# Substitution series for a nanobody against a Hyphomicrobiales DNA-binding protein

The target is a DNA-binding protein from Hyphomicrobiales, possibly one domain of it.

Target sequence: MSETQKLLREIEEFVRVSPMSETTFGRKAVNDGKLVPRLRAGGSVTLEKAADIRRFIAANAATVAGHSPAVSANRDAEITGGAA

Starting nanobody (VHH): QVQLQESGGGLVQAGGSLRLSCAASGRTDSIYAMGWFRQAPGKEREFVAAITRLLGLTKYVDSVKGRFTISRDNSKNTVYLEMNSLKPEDTAVYYCGASVRPNYRLDDPNAYDYWGQGTQVTVSS

The two are predicted to dock like this:
Amino acid sequence: MSETQKLLREIEEFVRVSPMSETTFGRKAVNDGKLVPRLRAGGSVTLEKAADIRRFIAANAATVAGHSPAVSANRDAEITGGAA
Amino acid sequence: QVQLQESGGGLVQAGGSLRLSCAASGRTDSIYAMGWFRQAPGKEREFVAAITRLLGLTKYVDSVKGRFTISRDNSKNTVYLEMNSLKPEDTAVYYCGASVRPNYRLDDPNAYDYWGQGTQVTVSS
């Protein structure tokens, strides 16, 4: 899986658990509401933009509405998945 | 195609613990999320917990929060459900599901394209 495909899948996972649309994600993460369609069409981003996108996901994953905190996980989920 | 094999079910006393496993095989690189659902006799299949493949984002039904933990080991294409403080109400057949589509909710059974055969969990009082 290419780095661009991996980044796109990370974005898709995040949006799937978030009330945020793909357009809103692109606008807020990198000021580009067409980010996600462009990546699906085979476009790319610089390494710096990819890092910005990942920082945005990490910063916002903890506030995903109605559920466990995100990538760093609520303690119970992360404990059994990693070091339990 | 994706095949799913559950294991780890059984009989346990109330307050006890079990760990369920679900191993995926086949075209596992297509999987976006895996989840656990359960079905008690005479009831509809109910969402329990799910986890996304790459980021490990989780969702739980309220009735199991704090008692159940879902985790994954991507190197083995396996998800686990650690079930603690079990209650008779948790008695059901537990099914593992895999979603290969990015645009559906984790708690919607229609989001899951492949299912295992189920494993029985029975909690006696």
């Amino acid at each position: 899986m290419s780095e661009t495909q991996k980044l796109l899948r990370e974005i898709e996972e995040f949006v799937r658990v978030s009330p945020m649309s793909e357009t809103t994600f692109g606008r807020k993460a990198v000021n580009d509401g067409k980010l996600v369609p462009r990546l699906r069409a085979g476009g790319s981003v610089t390494l710096e933009k990819a890092a910005d996108i990942r920082r945005f996901i990490a910063a916002n994953a903890a506030t995903v509405a109605g559920h466990s905190p995100a990538v760093s996980a609520n303690r119970d989920a992360e404990i059994t998945g990693g070091a339990a | 195609q994706v095949q799913l094999q559950e294991s780890g079910g059984g009989l346990v006393q109330a307050g006890g613990s079990l760990r369920l496993s679900c191993a995926a095989s086949g075209r596992t690189d297509s999987i976006y999320a895996m989840g656990w659902f359960r079905q008690a006799p005479g009831k509809e299949r109910e969402f329990v917990a799910a986890i996304t493949r790459l980021l490990g984002l989780t969702k739980y039904v309220d009735s199991v929060k704090g008692r159940f933990t879902i985790s994954r080991d991507n190197s083995k294409n396996t998800v686990y459900l650690e079930m603690n403080s079990l209650k008779p109400e948790d008695t059901a057949v537990y099914y593992c599901g895999a979603s290969v589509r990015p645009n559906y909710r984790l708690d919607d059974p229609n989001a899951y394209d492949y299912w295992g055969q189920g494993t029985q969990v029975t909690v006696s009082s």

Every structure and binding outcome below is computed, not measured: plausible, perhaps, but still only a prediction. Residues are numbered sequentially along each chain as shown, not by an antibody scheme.

Design 1. Pro102Lys and Tyr104Thr, both in the binder's CDR3, are made together in the starting nanobody, the first incumbent. The design is predicted to bind worse, and the starting nanobody stays in place. In it, Pro102 packs against target Glu12, while the backbone of Tyr104 hydrogen-bonds to target Arg16. The new complex is not modelled reliably enough to read its contacts. Lysine carries a charge opposite to that of Glu12, so simple charge pairing does not account for the result, and the two substitutions cannot be separated.

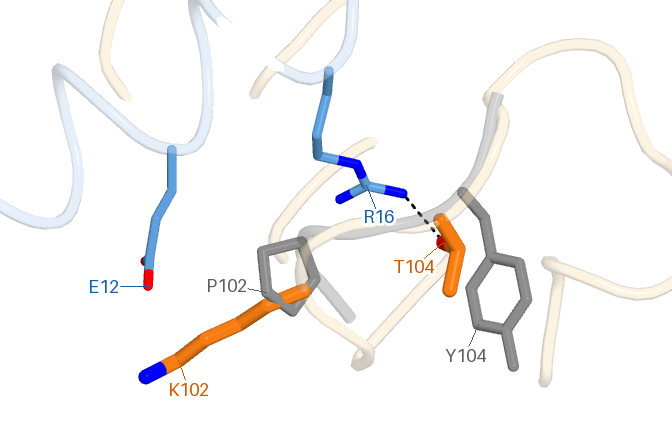
Close-up of Pro102Lys and Tyr104Thr near target Glu12 and Arg16, with the old side chains in gray, the new ones in orange and the target's residues in blue. Here and below, any dashes link polar atoms that lie close in one sampled model; the text counts only contacts that most of the models share.

Design 2. Thr58Ala in CDR2 is combined with Tyr104Asp in CDR3. Compared with the incumbent, still the starting nanobody, this pair is predicted to bind worse and is not carried forward. Thr58 has only slight contact with target His67 and Ser68, whereas Tyr104 holds Arg16 through its backbone. No dependable arrangement emerges for the variant. An aspartate near Arg16 might be expected to help by charge, yet no gain is predicted; the contacts leave the reason open.

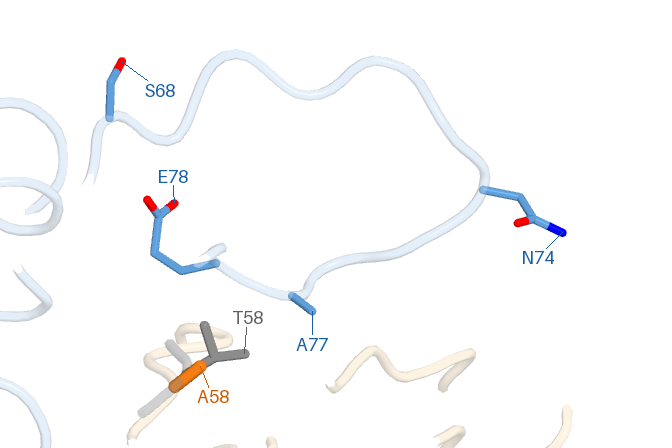
Close-up of Thr58Ala, with target Ser68, Asn74, Ala77 and Glu78 drawn.

Design 3. Thr52Ser and Leu55Phe both fall in CDR2, and the design carrying them is predicted to bind worse than the incumbent, which is retained. Thr52 hydrogen-bonds to target Glu13 and packs against it. Leu55 packs on target Glu10 and gives a backbone hydrogen bond to Glu13. The replacement contacts cannot be read with confidence. Serine keeps threonine's hydroxyl but is smaller, and phenylalanine is bulkier than leucine, so a poorer fit is a reasonable inference, though the blame cannot be divided.

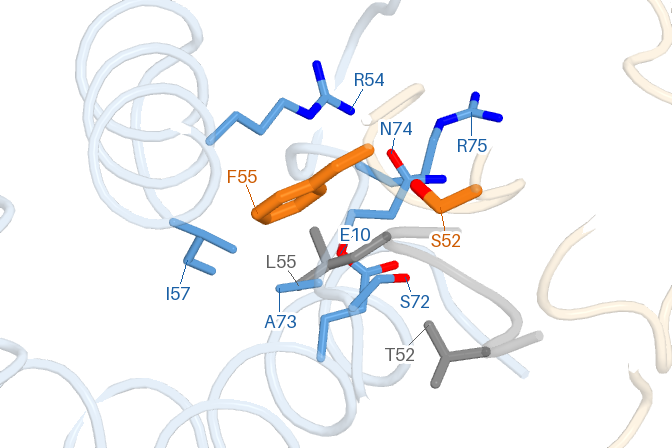
Close-up of Leu55Phe and Thr52Ser, with target residues including Glu10, Ile57 and Asn74 drawn.

Design 4. Arg101Asn and Leu106Val, both in CDR3, are introduced together. This design is predicted to bind better than the starting nanobody and becomes the incumbent. Residue 101 keeps its backbone hydrogen bond to target Arg16. Residue 106 still packs on Arg16 and Val17, and now also forms a backbone-to-backbone hydrogen bond with Arg16. The modelled pose shifts: the side chain of binder Arg105 gains a hydrogen bond to the backbone of target Ser18, while Leu54 stops packing on Glu13. The added hydrogen bonds may contribute to the gain, but neither substitution can be given the credit alone.

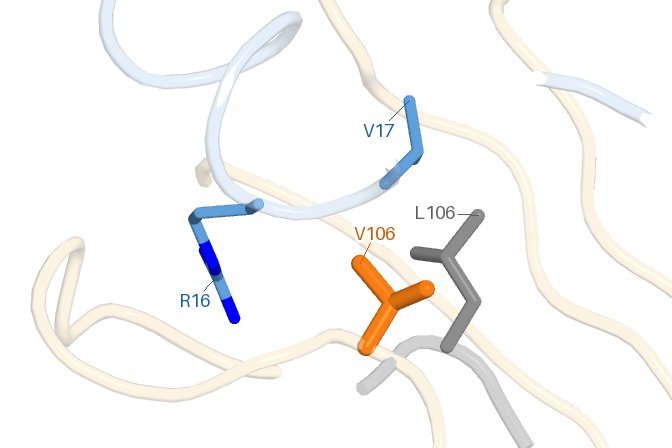
Close-up of Leu106Val beside target Arg16 and Val17.

Design 5. Ile31Leu in CDR1 is paired with Ala111Leu in CDR3. The prediction is worse binding than the incumbent, so Design 4 remains the basis for what follows. Ile31 contributes a backbone hydrogen bond to target Arg9, and Ala111 makes only slight contact with Arg16. How either leucine would sit is not reliably modelled. Leucine is considerably larger than alanine, so crowding at position 111 is possible, but the pair does not show which change matters.

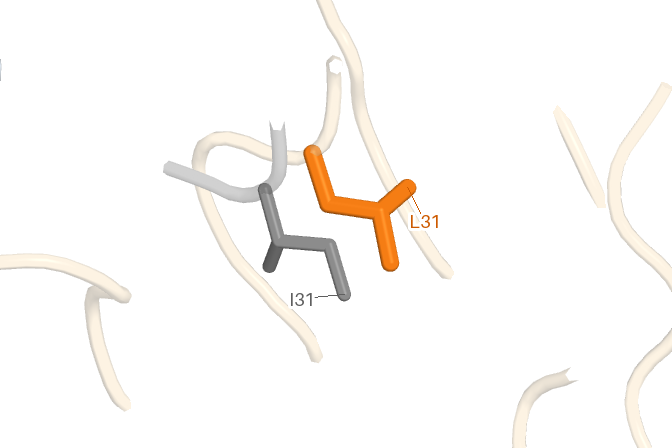
Close-up of Ile31Leu, with no target residue close enough to be drawn.

Design 6. Arg53Tyr and Leu57Val are two CDR2 substitutions, and together they are predicted to bind far worse than the incumbent, which is kept. Arg53 has a backbone hydrogen bond to target Glu13, but its positive charge lies close to that of target Arg9. Leu57 packs against target Phe14 and Val17, a nonpolar patch. The variant has no trustworthy pose. Valine is nonpolar too, but smaller, so it may fill this patch less well; the tyrosine could equally be responsible.

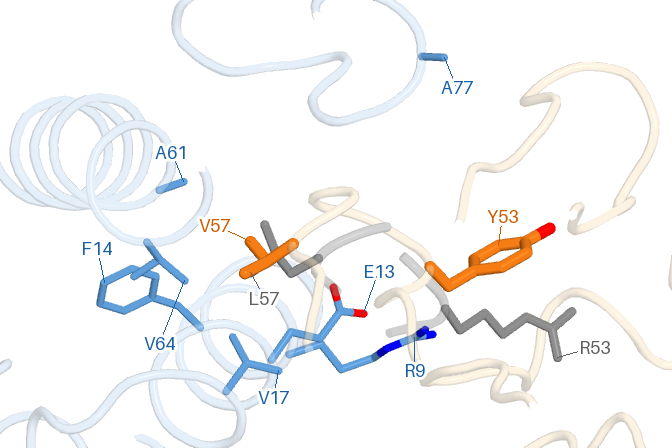
Close-up of Leu57Val and Arg53Tyr, with target residues including Arg9, Glu13, Phe14 and Val17 drawn.

Design 7. Leu55Phe in CDR2 returns, this time with Val106Trp in CDR3. Against the incumbent the design is predicted to bind far worse, and it is dropped. Leu55 packs on target Glu10 and reaches Glu13 through its backbone; Val106 pairs backbone to backbone with Arg16 and packs on Arg16 and Val17. Neither set of contacts can be followed into the variant. Both new side chains are larger and aromatic, so a size mismatch is the likeliest simple explanation, without showing which one costs more.

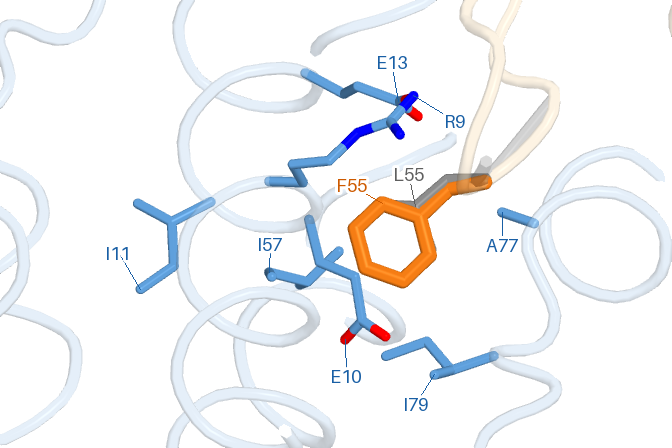
Close-up of Leu55Phe, the variant laid onto the earlier design's pose, with target residues including Arg9, Glu10 and Glu13 drawn.

Design 8. Tyr32Phe in CDR1 is joined by Arg105Lys in CDR3. The design is predicted to bind better than Design 4 and takes over as the incumbent. Tyr32 hydrogen-bonds to target Glu12 and packs on Arg9 and Glu12; Phe32 loses that hydrogen bond and packs on Arg9 and Arg16 instead. Arg105 has a side-chain hydrogen bond to the backbone of Ser18, whereas Lys105 reaches the backbone of Val15, Ser18 and Met20 and packs on Arg16. The pose also shifts. Lysine's wider hydrogen bonding may help, but the two substitutions are not tested apart.

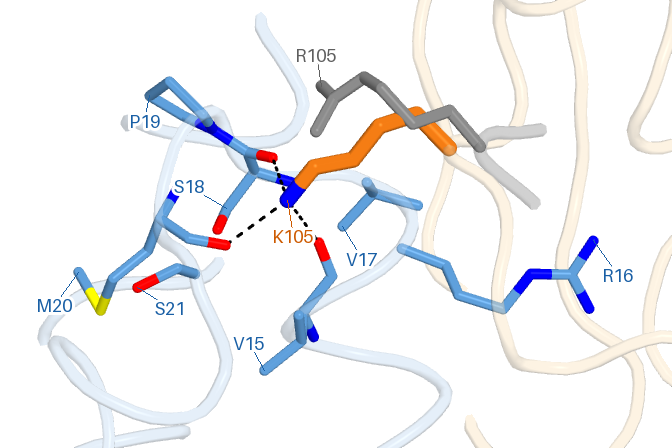
Close-up of Arg105Lys, with target residues including Val15, Arg16, Ser18 and Met20 drawn.

Design 9. Leu55Asp, in CDR2, is tested alone. It is predicted to bind far worse than the incumbent, which stays unchanged. Leu55 packs on target Glu10 and forms a backbone hydrogen bond to Glu13, but no reliable placement is found for the aspartate. Since this is the only substitution, the predicted loss belongs to it. Aspartate brings negative charge to a spot facing two glutamates, and repulsion is a likely reason.

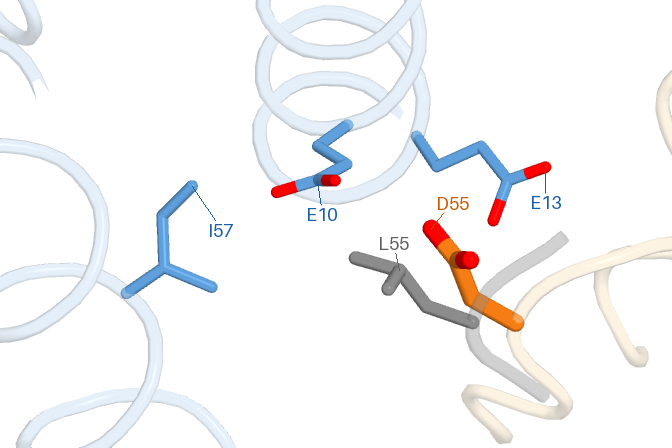
Close-up of Leu55Asp, the variant laid onto the earlier design's pose, with target Glu10, Glu13 and Ile57 drawn.

Design 10. Leu57Trp in CDR2 and Val106Leu in CDR3 are made together, and the outcome is predicted binding far worse than that of the incumbent, Design 8. Leu57 packs on target Phe14 and Val17, and Val106 covers Arg16 and Val17 while pairing with Arg16 through its backbone. The modelled complex is too uncertain to show what replaces these contacts. Tryptophan is nonpolar but much larger than leucine, so it may not fit the patch. Leucine at 106 restores the starting residue, but its share of the loss remains unknown.

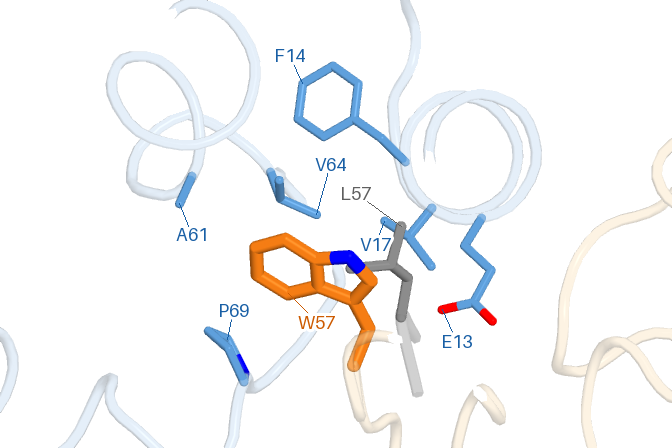
Close-up of Leu57Trp, with target residues including Glu13, Phe14 and Val17 drawn.

Design 11. Arg53Met in CDR2 accompanies Asn103Asp in CDR3. Predicted binding is about the same as the incumbent's, and the incumbent is retained. Met53 keeps the backbone hydrogen bond to target Glu13 and removes the positive charge that Arg53 places near target Arg9. Asn103 only grazes target Arg40, and Asp103 has no lasting contact. Relief of the like-charge clash might be expected to help, but no net gain is predicted for this pair.

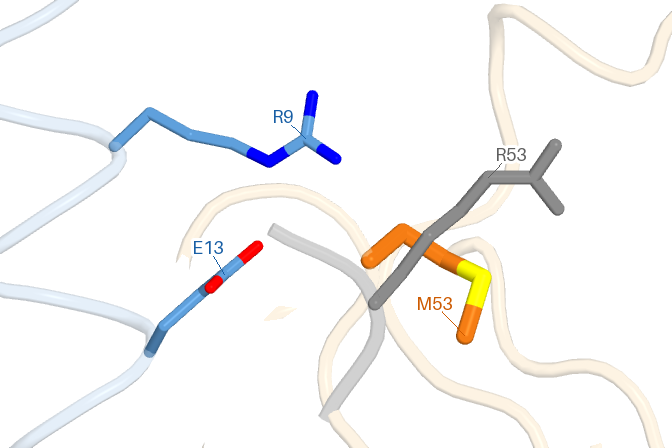
Close-up of Arg53Met beside target Arg9 and Glu13.

Design 12. Arg53Ser in CDR2 is combined with Asp108Asn in CDR3. This design is predicted to bind better than Design 8 and replaces it as the incumbent. Ser53 preserves the backbone hydrogen bond to target Glu13 while, like methionine, removing the positive charge near Arg9. Residue 108 has no steady target contact before or after. Losing the like charge may help, but Design 11 suggests that this is not sufficient by itself, and a contribution from Asp108Asn cannot be excluded.

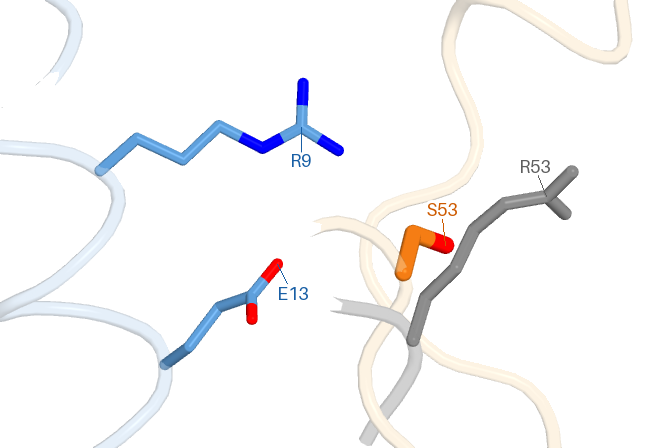
Close-up of Arg53Ser beside target Arg9 and Glu13.

Design 13. Ser53Glu and Leu57Glu place two glutamates in CDR2. The design is predicted to bind far worse than the incumbent and goes no further. Ser53 has its backbone hydrogen bond to target Glu13, and Leu57 packs on Phe14 and Val17. Neither contact can be traced in the variant, whose pose is unreliable. Charged glutamate is poorly suited to the nonpolar patch under residue 57, which probably contributes to the loss, although position 53 changes as well.

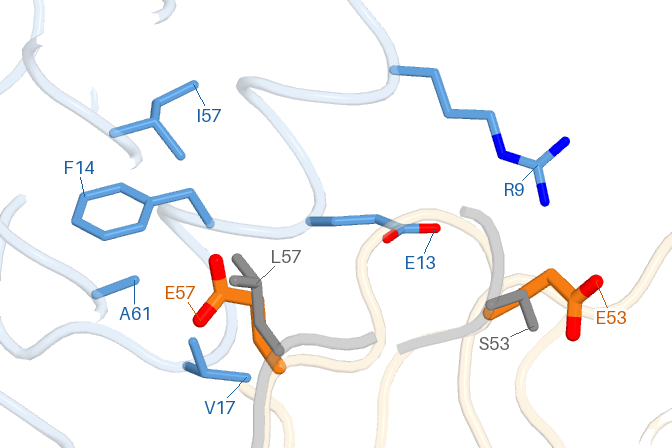
Close-up of Leu57Glu and Ser53Glu, with target residues including Arg9, Glu13, Phe14 and Val17 drawn.

Design 14. Ser53His and Leu54Asp, neighbors in CDR2, give a design predicted to bind worse than the incumbent, so Design 12 is kept. His53 retains the backbone hydrogen bond to target Glu13. Asp54 also retains its own, still packs on Arg9 and adds a salt bridge to it. However, its negative charge sits close to that of Glu13, and in the shifted pose binder Lys59 no longer packs on Val17. The new repulsion may offset the salt bridge, but the effect of histidine is not isolated.

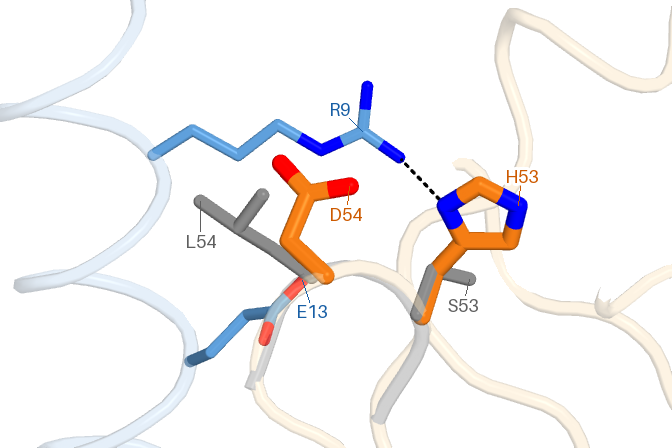
Close-up of Leu54Asp and Ser53His beside target Arg9 and Glu13, the old binder laid onto the new pose.

Design 15. Thr52Phe and Leu55Phe put two aromatic residues into CDR2, and predicted binding is far worse than the incumbent's. Design 12 therefore stands. Thr52 hydrogen-bonds to target Glu13 and packs on it; Leu55 packs on Glu10 and offers Glu13 a backbone hydrogen bond. No credible pose shows what the phenylalanines do instead. Phenylalanine lacks threonine's hydroxyl and cannot replace a side-chain hydrogen bond, so lost polarity at 52 may add to excess bulk at 55.

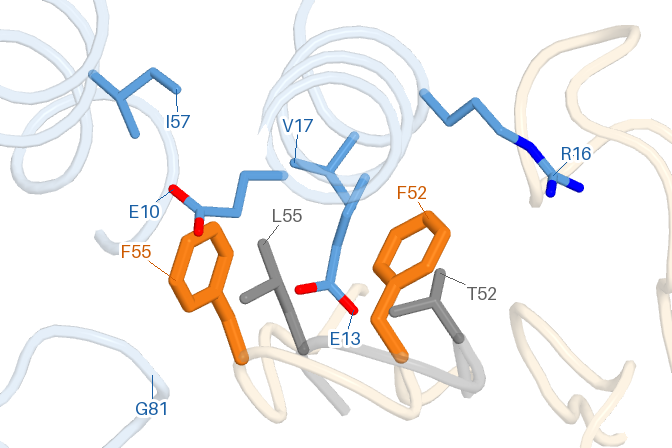
Close-up of Leu55Phe and Thr52Phe, with target residues including Glu10, Glu13 and Arg16 drawn.

Design 16. Leu57Lys in CDR2 is made with Pro102Gln in CDR3. The design is predicted to bind far worse than the incumbent and is set aside. Here the new contacts are readable. Lys57 still packs on target Val17 but loses Phe14. Gln102 keeps its packing on Glu12, and adds packing and a hydrogen bond to Arg16. The pose shifts, and binder Ile31 loses its backbone hydrogen bond to Arg9. Lysine's charge probably suits the nonpolar patch poorly, and the gains at 102 do not compensate in the prediction.

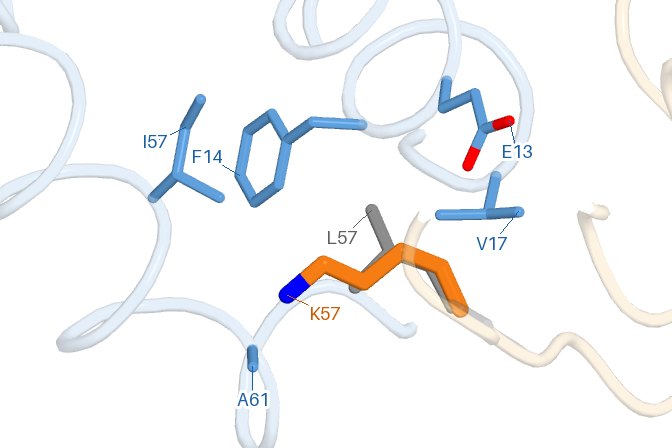
Close-up of Leu57Lys, with target residues including Glu13, Phe14 and Val17 drawn.

Design 17. Tyr104Ser, in CDR3, is the sole substitution. It is predicted to bind worse than Design 12, which remains the incumbent. In the current pose Tyr104 touches target Arg16 only lightly, and Ser104 does much the same after a shift of the whole pose. The loss belongs to this substitution, but the listed contacts do not explain it.

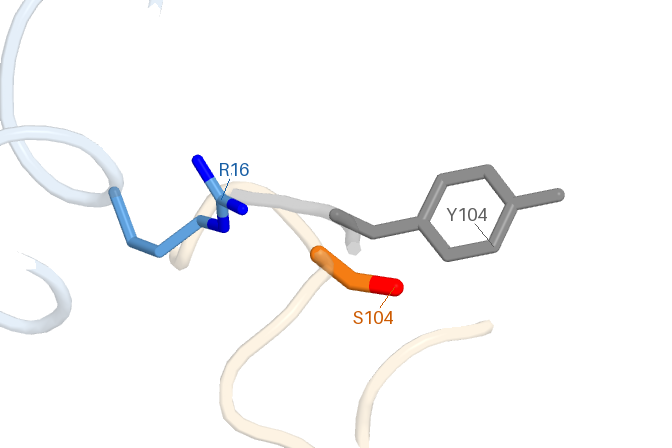
Close-up of Tyr104Ser beside target Arg16.

Design 18. Asn101Lys and Asn103Asp are both CDR3 substitutions, and the pair is predicted to bind about as well as the incumbent, with no advance to carry forward. Asn101 has no steady contact in the incumbent's pose, while Lys101 forms a backbone hydrogen bond to target Arg16. Residue 103 lacks a steady contact either way. The extra hydrogen bond brings no predicted net benefit, and the contacts do not say why.

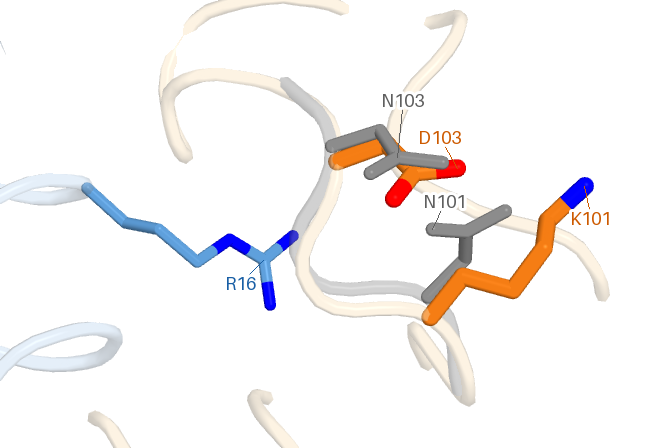
Close-up of Asn101Lys and Asn103Asp near target Arg16.

Design 19. Phe32Leu, in CDR1, is made alone. It is predicted to bind better than Design 12 and becomes the incumbent. Phe32 lies lightly against target Arg9, Glu12, Glu13 and Arg16; Leu32 touches the same residues except Glu12, just as lightly. The pose shifts, Ile31 loses its backbone hydrogen bond to Arg9, and Pro102 no longer packs on Glu12. The gain can be assigned to this substitution, but the contacts, which mostly diminish, do not explain it.

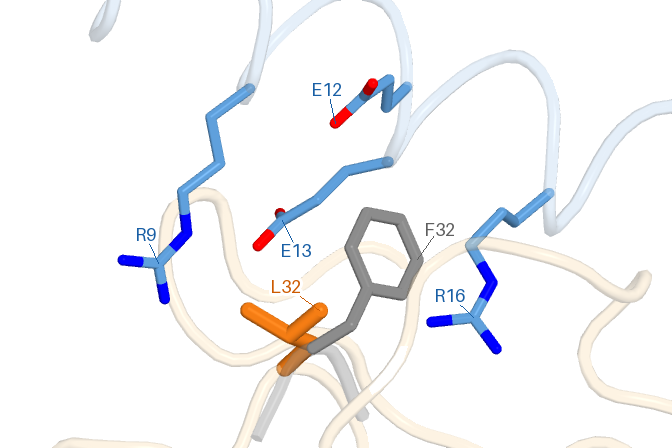
Close-up of Phe32Leu, with target Arg9, Glu12, Glu13 and Arg16 drawn.

Design 19 is the overall best of the series and is predicted to bind far better than the starting nanobody. It differs by Tyr32Leu, Arg53Ser, Arg101Asn, Arg105Lys, Leu106Val and Asp108Asn.

Final sequence: QVQLQESGGGLVQAGGSLRLSCAASGRTDSILAMGWFRQAPGKEREFVAAITSLLGLTKYVDSVKGRFTISRDNSKNTVYLEMNSLKPEDTAVYYCGASVNPNYKVDNPNAYDYWGQGTQVTVSS

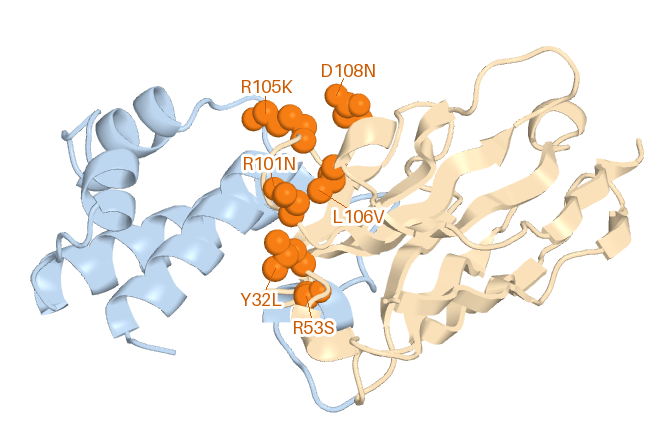
The whole final complex, with the target in pale blue, the binder in pale orange and the side chains that differ from the start as orange spheres.

What this target favors, according to the predictions, is a CDR2 that fits a mixed acidic and nonpolar surface and a CDR3 that holds Arg16 and the loop after it. In CDR2, residues 52 to 55 all hydrogen-bond to target Glu13. Thr52 is best left as a small hydroxyl residue; serine and phenylalanine both appear only in losing pairs. Position 53 favors small, polar serine over arginine, though that gain is shared with Asp108Asn. Position 55 favors leucine: aspartate alone is strongly disfavored, and phenylalanine fails in every pairing tried. Position 57 needs a nonpolar side chain of about leucine's size against Phe14 and Val17; valine, tryptophan, glutamate and lysine all accompany large predicted losses, always with a partner.

In CDR3, Lys105 reaches the backbone of Val15, Ser18 and Met20, while Val106 packs on Arg16 and Val17. Both arrive in improved designs, but neither is isolated. Tyr104 is worth keeping, since serine alone is predicted to weaken binding, even though the contacts do not show why. In CDR1, leucine at 32 is favored over phenylalanine, also without a clear contact-based reason. The main things to avoid are added negative charge facing Glu10 and Glu13, charge against the Phe14 and Val17 patch, and bulky aromatics at position 55. A new hydrogen bond or salt bridge is no guarantee of a better prediction.